# Redesigning a minibinder against a GreA/GreB family elongation factor

The starting design is an 80-residue helical minibinder that lays its first two helices against a mostly helical patch of a GreA/GreB family elongation factor from Betaproteobacteria. All structures and binding effects described here are computed, not measured.

Target: MFDLHDVVLSTRDAAALSALVTDWPARDASEQAAADLLADALSGARVVSDRTVATDVVALGATVTYEELPAGRRRTVTVVHPARADASRARVSVFSPVARTLLGRRGGACVPATLPDRDIRELRIVSVERHGGGHDA

Starting binder: MSFREVFDELIELFFREGSGNPEARELARRAFREARKAYRFAREARTPEERRRAAELFREEEEVLRALERRIREILRERQ

Structure prediction before any mutation:
């Protein structure tokens, strides 16, 4: 019924992420596992030309506003390279559970989530600002 | 051609032409696993013996990657 890999990425973003998952020196077992999961997701992604990819697709550098369901709490984060992660600025590593859940999905999507906080069942993407055409948050 | 160059060519071919093919996806998944294993082992090597073993691993894994690339190209020709 569902494709195991509903992630859609531009050629440029897929290349950048593939270099990251092979080159980034994992700092602990948790980050190693996250990199393995992202690599697996990349092998299943639908990759399209840079011109074809929708502007509201979550990618590296995107600022995403989403709701944690069922509670409805709204959050805004920017998906970044692990070296640029900064909780005080809401910059979350692309390896994070939230970023992995949202990567390659579009504004308006509701995505089942497996997060450390088990009260969160789904993430609903409210808006996406891409880095190439983005707006300050 | 270095291990990195072989891997990059394989993955670029896969993203460009093979991402919609289930068999090609499985081969790409294996390629990611082999590359990650090789780089992790090389980064963790500390003794001269471990460093020699890492060099051997890169040579072995390069051969694996070339075989995977050939198989992906075969799959893509059969689908044309």
């Amino acid at each position: 019924m569902f494709d195991l890999h509903d992630v859609v990425l531009s050629t440029r973003d897929a290349a950048a992420l593939s270099a990251l998952v092979t080159d980034w020196p994992a700092r602990d077992a948790s980050e190693q596992a996250a990199a393995d999961l992202l690599a697996d997701a990349l092998s299943g992604a639908r990759v399209v030309s840079d011109r074809t990819v929708a502007t509201d697709v979550v990618a590296l550098g995107a600022t995403v506003t989403y709701e944690e369901l069922p509670a409805g709490r709204r959050r805004t984060v920017t998906v970044v390279h692990p070296a640029r992660a900064d909780a005080s600025r809401a910059r979350v590593s692309v390896f994070s559970p939230v970023a992995r859940t949202l990567l390659g999905r579009r504004g308006g999507a509701c995505v089942p989530a497996t997060l450390p906080d088990r009260d969160i069942r789904e993430l609903r993407i409210v808006s996406v600002e891409r880095h190439g055409g983005g707006h300050d948050a | 051609m270095s291990f990195r160059e072989v891997f990059d060519e394989l993955i670029e071919l896969f993203f460009r032409e093979g991402s919609g093919n289930p068999e090609a996806r499985e081969l790409a998944r294996r390629a990611f696993r082999e590359a990650r294993k090789a780089y992790r082992f090389a980064r963790e090597a500390r003794t001269p013996e471990e460093r020699r073993r890492a060099a051997e691993l890169f040579r072995e894994e390069e051969e694996v990657l070339r075989a995977l690339e050939r198989r992906i190209r075969e799959i893509l020709r059969e689908r044309q």

In the middle of the interface, binder Phe32 packs against target Ser18, Val21, Thr22, Ala39 and Leu42. Phenylalanines from helix 1 lie alongside it, while binder arginines reach the target's Asp23, Asp36 and Asp40. Each step makes changes to the best design so far and is compared with it.

## Step 1: Binder position 32

With p.Phe32Leu, predicted affinity decreases sharply. The ring in helix 2 spans the target surface from Ser18 to Leu42, whereas the leucine variant cannot be placed reliably. Leucine is hydrophobic too, but probably too small to cover this patch. Phe32 stays.

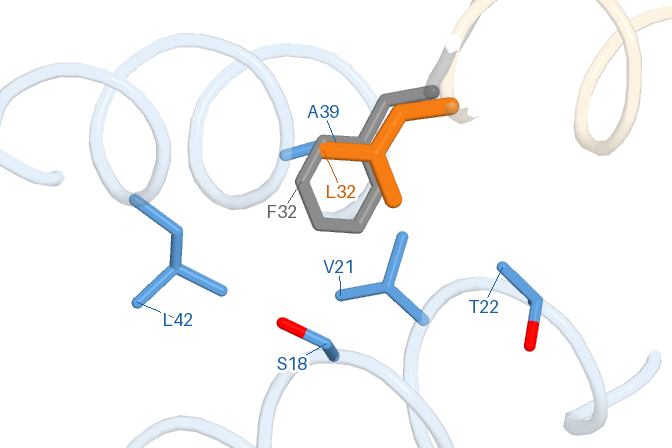
Close-up of p.Phe32Leu, with the old side chain gray, the new one orange, and target Ser18, Val21, Thr22, Ala39 and Leu42 blue. Each close-up shows one of several predicted models, with close polar atoms joined by dashes; some don't hold up in repeat predictions, and the text doesn't count them.

## Step 2: Binder positions 15 and 20

Predicted binding is greatly reduced by p.Phe15Asp/p.Gly20Glu, and both changes are dropped. Phe15 in helix 1 rests on target Ala14, Ser18 and Val47, while loop residue Gly20 has no steady contact. No dependable complex emerges. A carboxylate would suit that largely nonpolar patch poorly, though losing the flexible glycine may also matter.

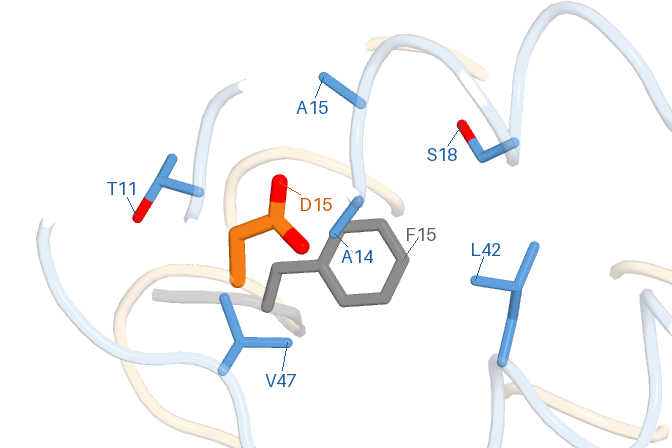
The p.Phe15Asp change, overlaid on the earlier pose, near target Ala14, Ser18 and Val47.

## Step 3: Binder positions 4 and 36

The pair p.Arg4Ala/p.Arg36Ile brings a large decrease in predicted affinity. Arg4 in helix 1 bonds to target Thr22 and Asp23. Arg36 in helix 2 forms a salt bridge with target Asp36 and hydrogen bonds to Gln32 and the Val21 backbone. Neither replacement side chain can make such bonds, and the pose becomes uncertain. Both arginines stay, their separate contributions unresolved.

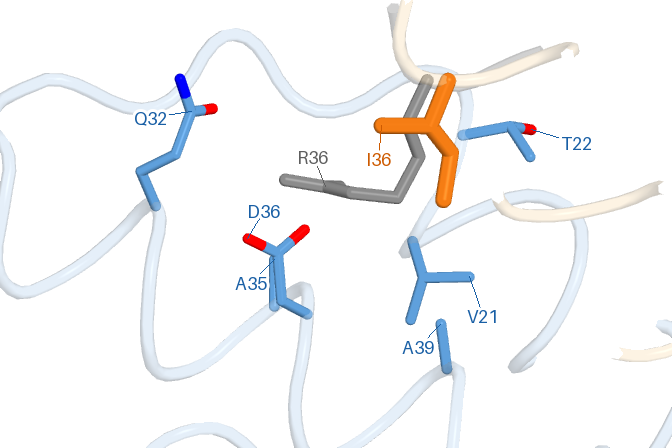
The p.Arg36Ile change, overlaid on the earlier pose, near target Val21, Gln32 and Asp36.

## Step 4: Binder position 39

With p.Tyr39Leu, predicted affinity increases. The tyrosine in helix 2 only grazes target Thr22, whereas leucine packs against it, perhaps fitting the threonine's methyl group more snugly. Binder Phe32 loses its contact with target Val21, and binder Arg36 its contact with Ala35, but Leu39 is carried forward.

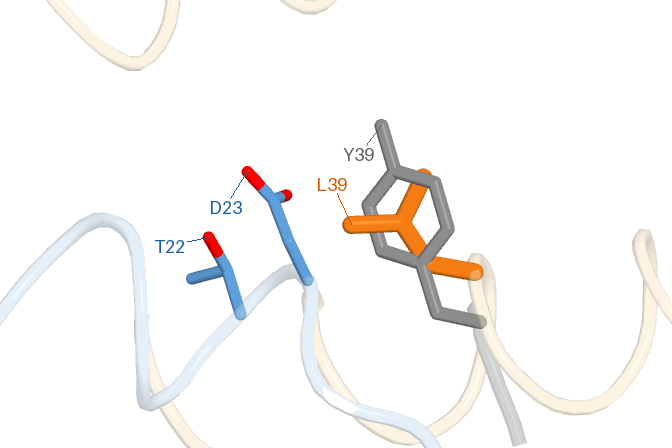
Close-up of p.Tyr39Leu beside target Thr22 and Asp23.

## Step 5: Binder positions 14 and 43

After p.Phe14Trp/p.Arg43Ile, predicted binding is much reduced. Phe14 in helix 1 lies against target Ser43, and Arg43 in helix 2 against Pro25. The variant has no trustworthy pose. Tryptophan may be too bulky, or isoleucine too short, and neither is kept.

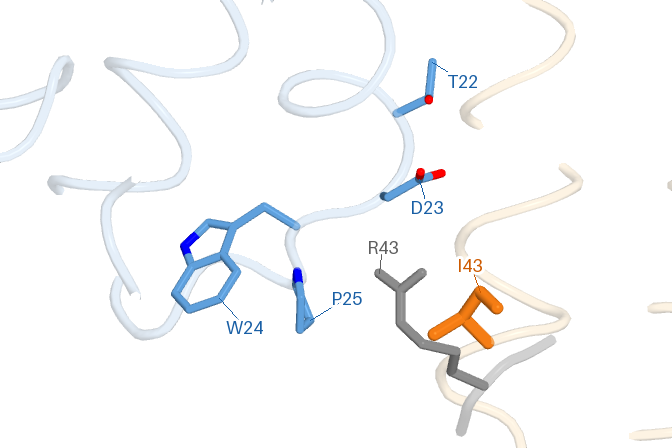
The p.Arg43Ile change, overlaid on the earlier pose, near target Thr22, Asp23, Trp24 and Pro25.

## Step 6: Binder position 15

Predicted affinity decreases steeply with p.Phe15Arg. The ring's packing on target Ala14 and Val47 gives way to an uncertain pose. Taken with step 2, this suggests that the patch prefers a nonpolar partner to a charge of either sign. Phe15 remains.

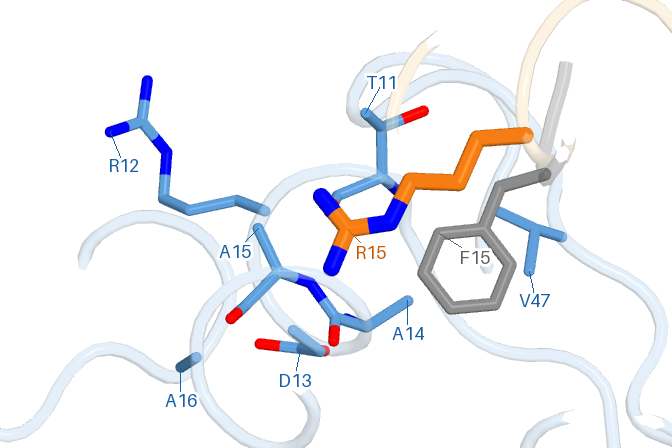
The p.Phe15Arg change, overlaid on the earlier pose, near target Ala14, Ala15 and Val47.

## Step 7: Binder positions 19 and 29

For p.Ser19Asp/p.Arg29Val, predicted binding is strongly reduced, so the pair is discarded. Loop residue Ser19 brushes target Ala45 and Val47, and Arg29 in helix 2 forms a salt bridge with Asp40. No reliable complex is found. Removing that bridge while adding negative charge near an acidic surface is a plausible cause.

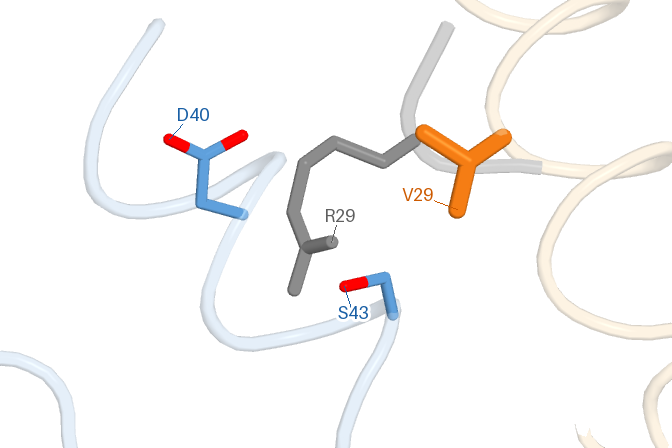
Close-up of p.Arg29Val with target Asp40 and Ser43.

## Step 8: Binder position 40

Predicted affinity decreases with p.Arg40Ser. This helix 2 arginine donates a hydrogen bond to target Gln32, and without it the binder's placement is unclear. Serine is probably too short to reach, and it also gives up a positive charge. Arg40 is retained.

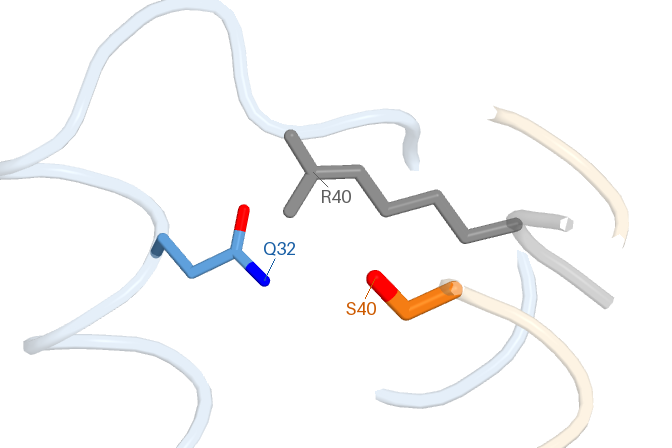
Close-up of p.Arg40Ser with target Gln32.

## Step 9: Binder position 7

The change p.Phe7Gln reduces predicted binding greatly and is rejected. Phe7 in helix 1 packs against target Thr22, while the glutamine variant lacks a convincing pose. A polar amide probably replaces that nonpolar contact poorly, and it may also loosen the binder's own helix packing.

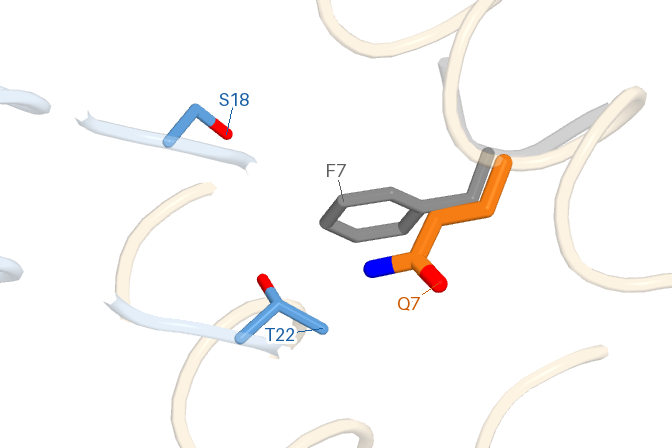
Close-up of p.Phe7Gln with target Ser18 and Thr22.

## Step 10: Binder positions 19 and 29

With p.Ser19His/p.Arg29Phe, predicted binding is reduced. His19 packs against target Val47 and hydrogen bonds to its backbone, while Phe29 trades the Asp40 salt bridge for packing on Leu42 and Ser43.

The binder shifts. Its Ile11 now meets target Ala15 and Ser18, but its Arg4 loses the hydrogen bond to Thr22, Phe14 leaves Ser43, and Phe32 leaves Ala39. The new contacts apparently fail to compensate, and neither change is adopted.

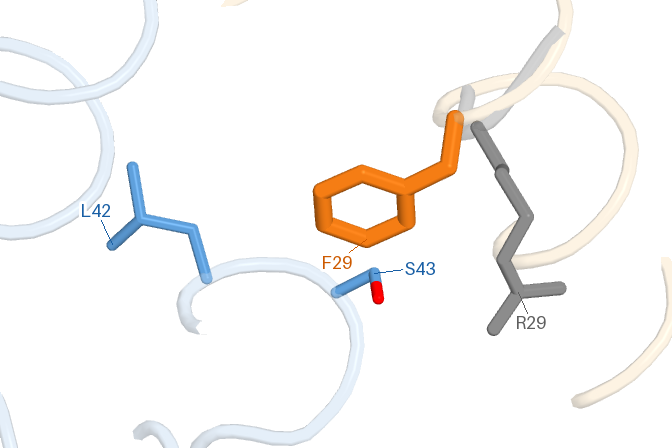
Close-up of p.Arg29Phe with target Leu42 and Ser43, the old binder overlaid on the new pose.

## Step 11: Binder positions 14 and 15

A large decrease in predicted affinity follows p.Phe14Ser/p.Phe15Tyr. The original rings cover target Ser43, Ala14 and Val47, and the variant cannot be positioned with confidence. Serine removes a ring and tyrosine adds a hydroxyl beside nonpolar residues, so either could be responsible. Both phenylalanines stay.

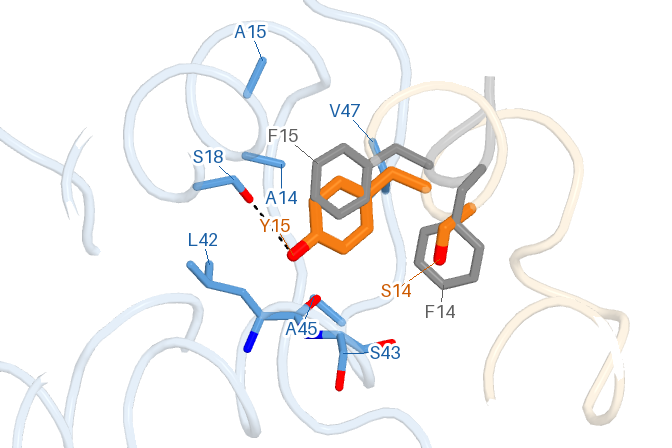
Close-up of p.Phe14Ser/p.Phe15Tyr with target Ala14, Ser18, Ser43 and Val47.

## Step 12: Binder positions 29 and 32

Under p.Arg29Ala/p.Phe32Tyr, predicted affinity decreases, and the pair is set aside. Alanine cannot bridge to target Asp40, and tyrosine brings a hydroxyl to the ring that packs on Ser18, Ala39 and Leu42. With the pose uncertain and the changes made together, their effects cannot be separated.

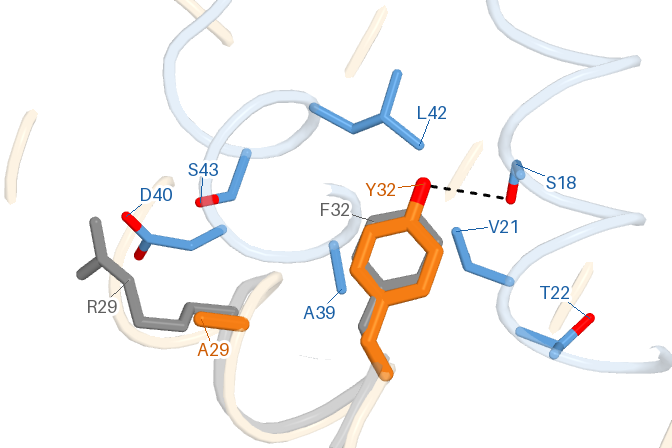
Close-up of p.Arg29Ala/p.Phe32Tyr with target Ser18, Ala39, Asp40 and Leu42.

## Step 13: Binder positions 24 and 44

Predicted binding is greatly improved by p.Ala24Leu/p.Glu44Arg, and both changes are carried forward. Neither helix 2 position has a steady target contact before or after. Elsewhere, binder Ser19 now packs against target Arg46 and Val47 and hydrogen bonds to the Val47 backbone, while binder Arg40 loses its hydrogen bond to Gln32.

Leucine might settle the nearby loop, and arginine might complement the target's acidic surface, but the contacts establish neither explanation.

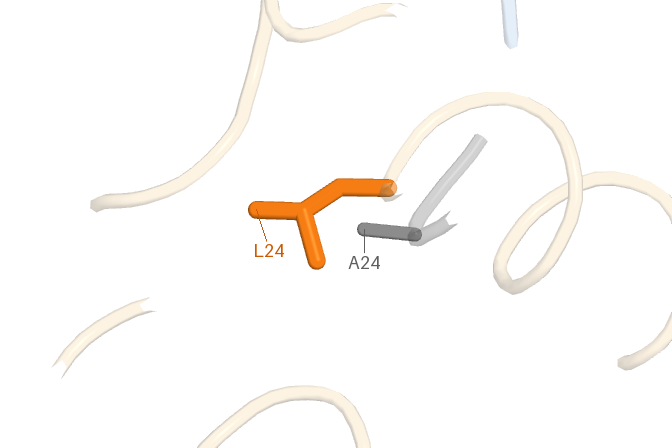
Close-up of p.Ala24Leu, with no target residue near enough to be drawn.

## Step 14: Binder positions 30 and 58

With p.Arg30Asn/p.Phe58Leu, predicted affinity increases, and the pair is kept. These positions, in helices 2 and 3, make no steady contact with the target in either form, so the effect is presumably indirect.

Binder Arg33 gains a salt bridge to target Asp40, and binder Arg36 gains hydrogen bonds to Ser18 and Thr22. Some packing is lost: binder Ser19 with target Arg46, Arg25 with Ser43, and Phe32 with Ser18. The gain cannot be assigned to either change alone.

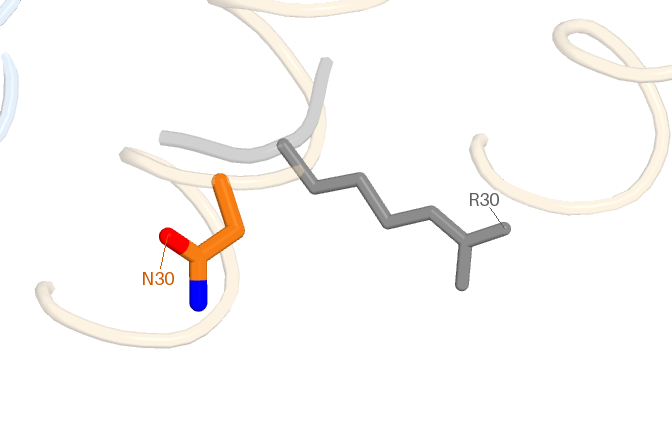
Close-up of p.Arg30Asn, with no target residue within drawing range.

## Step 15: Binder position 61

Predicted binding is essentially unchanged by p.Glu61Gln. Neither side chain at this helix 3 position engages the target steadily, which fits the charge mattering little here. Glu61 stays.

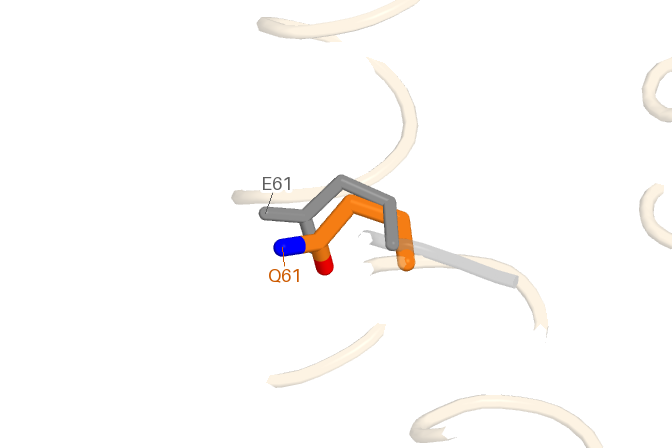
Close-up of p.Glu61Gln, with no target residue close enough to show.

## Step 16: Binder position 63

The charge reversal p.Glu63Arg leaves predicted affinity about the same and is not kept. This helix 3 position has no steady target contact either way. Binder Phe7 regains packing on target Thr22, without evident benefit.

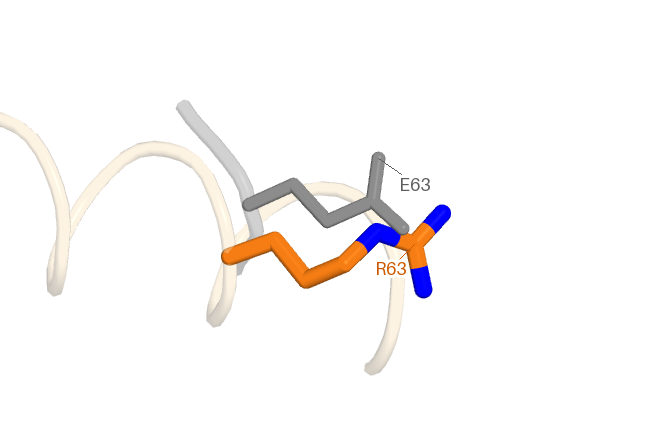
Close-up of p.Glu63Arg, with no target residue near enough to appear.

## The final design and what the target wants

The best design comes from step 14 and carries p.Ala24Leu/p.Arg30Asn/p.Tyr39Leu/p.Glu44Arg/p.Phe58Leu. Its interface is modelled with confidence, and its predicted binding is greatly improved over the start.

Final binder: MSFREVFDELIELFFREGSGNPELRELARNAFREARKALRFARRARTPEERRRAAELLREEEEVLRALERRIREILRERQ

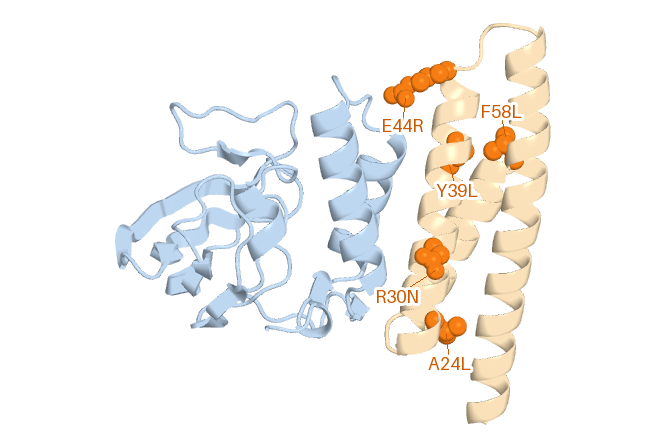
The final complex, with the target pale blue, the binder pale orange and the side chains that differ from the start as orange spheres.

The predictions favor nonpolar packing flanked by arginines. Binder Phe15 covers target Ala14, Ser18 and Val47, Phe14 lies on Ser43, and Ser19 hydrogen bonds to the Val47 backbone. Phenylalanine is also favored at binder positions 7 and 32, and leucine over tyrosine at 39, although these rest on earlier designs and are not among the final model's steady contacts.

Long, positively charged side chains suit the target's aspartates: binder Arg4 pairs with Asp23, Arg33 with Asp40, and Arg40 with Asp36. Binder Arg36 and Arg43 hydrogen bond to Thr22, and Arg29 packs on Asp40 and Ser43. Of these arginines, only Arg40 is tested alone.

The predictions argue against charge at binder position 15, a polar amide at 7, a smaller side chain at 32, and replacing interface arginines with short or nonpolar residues. They also favor exploring positions outside the interface, where paired changes at 24 and 44 and at 30 and 58 improve predicted binding, apparently by indirect means.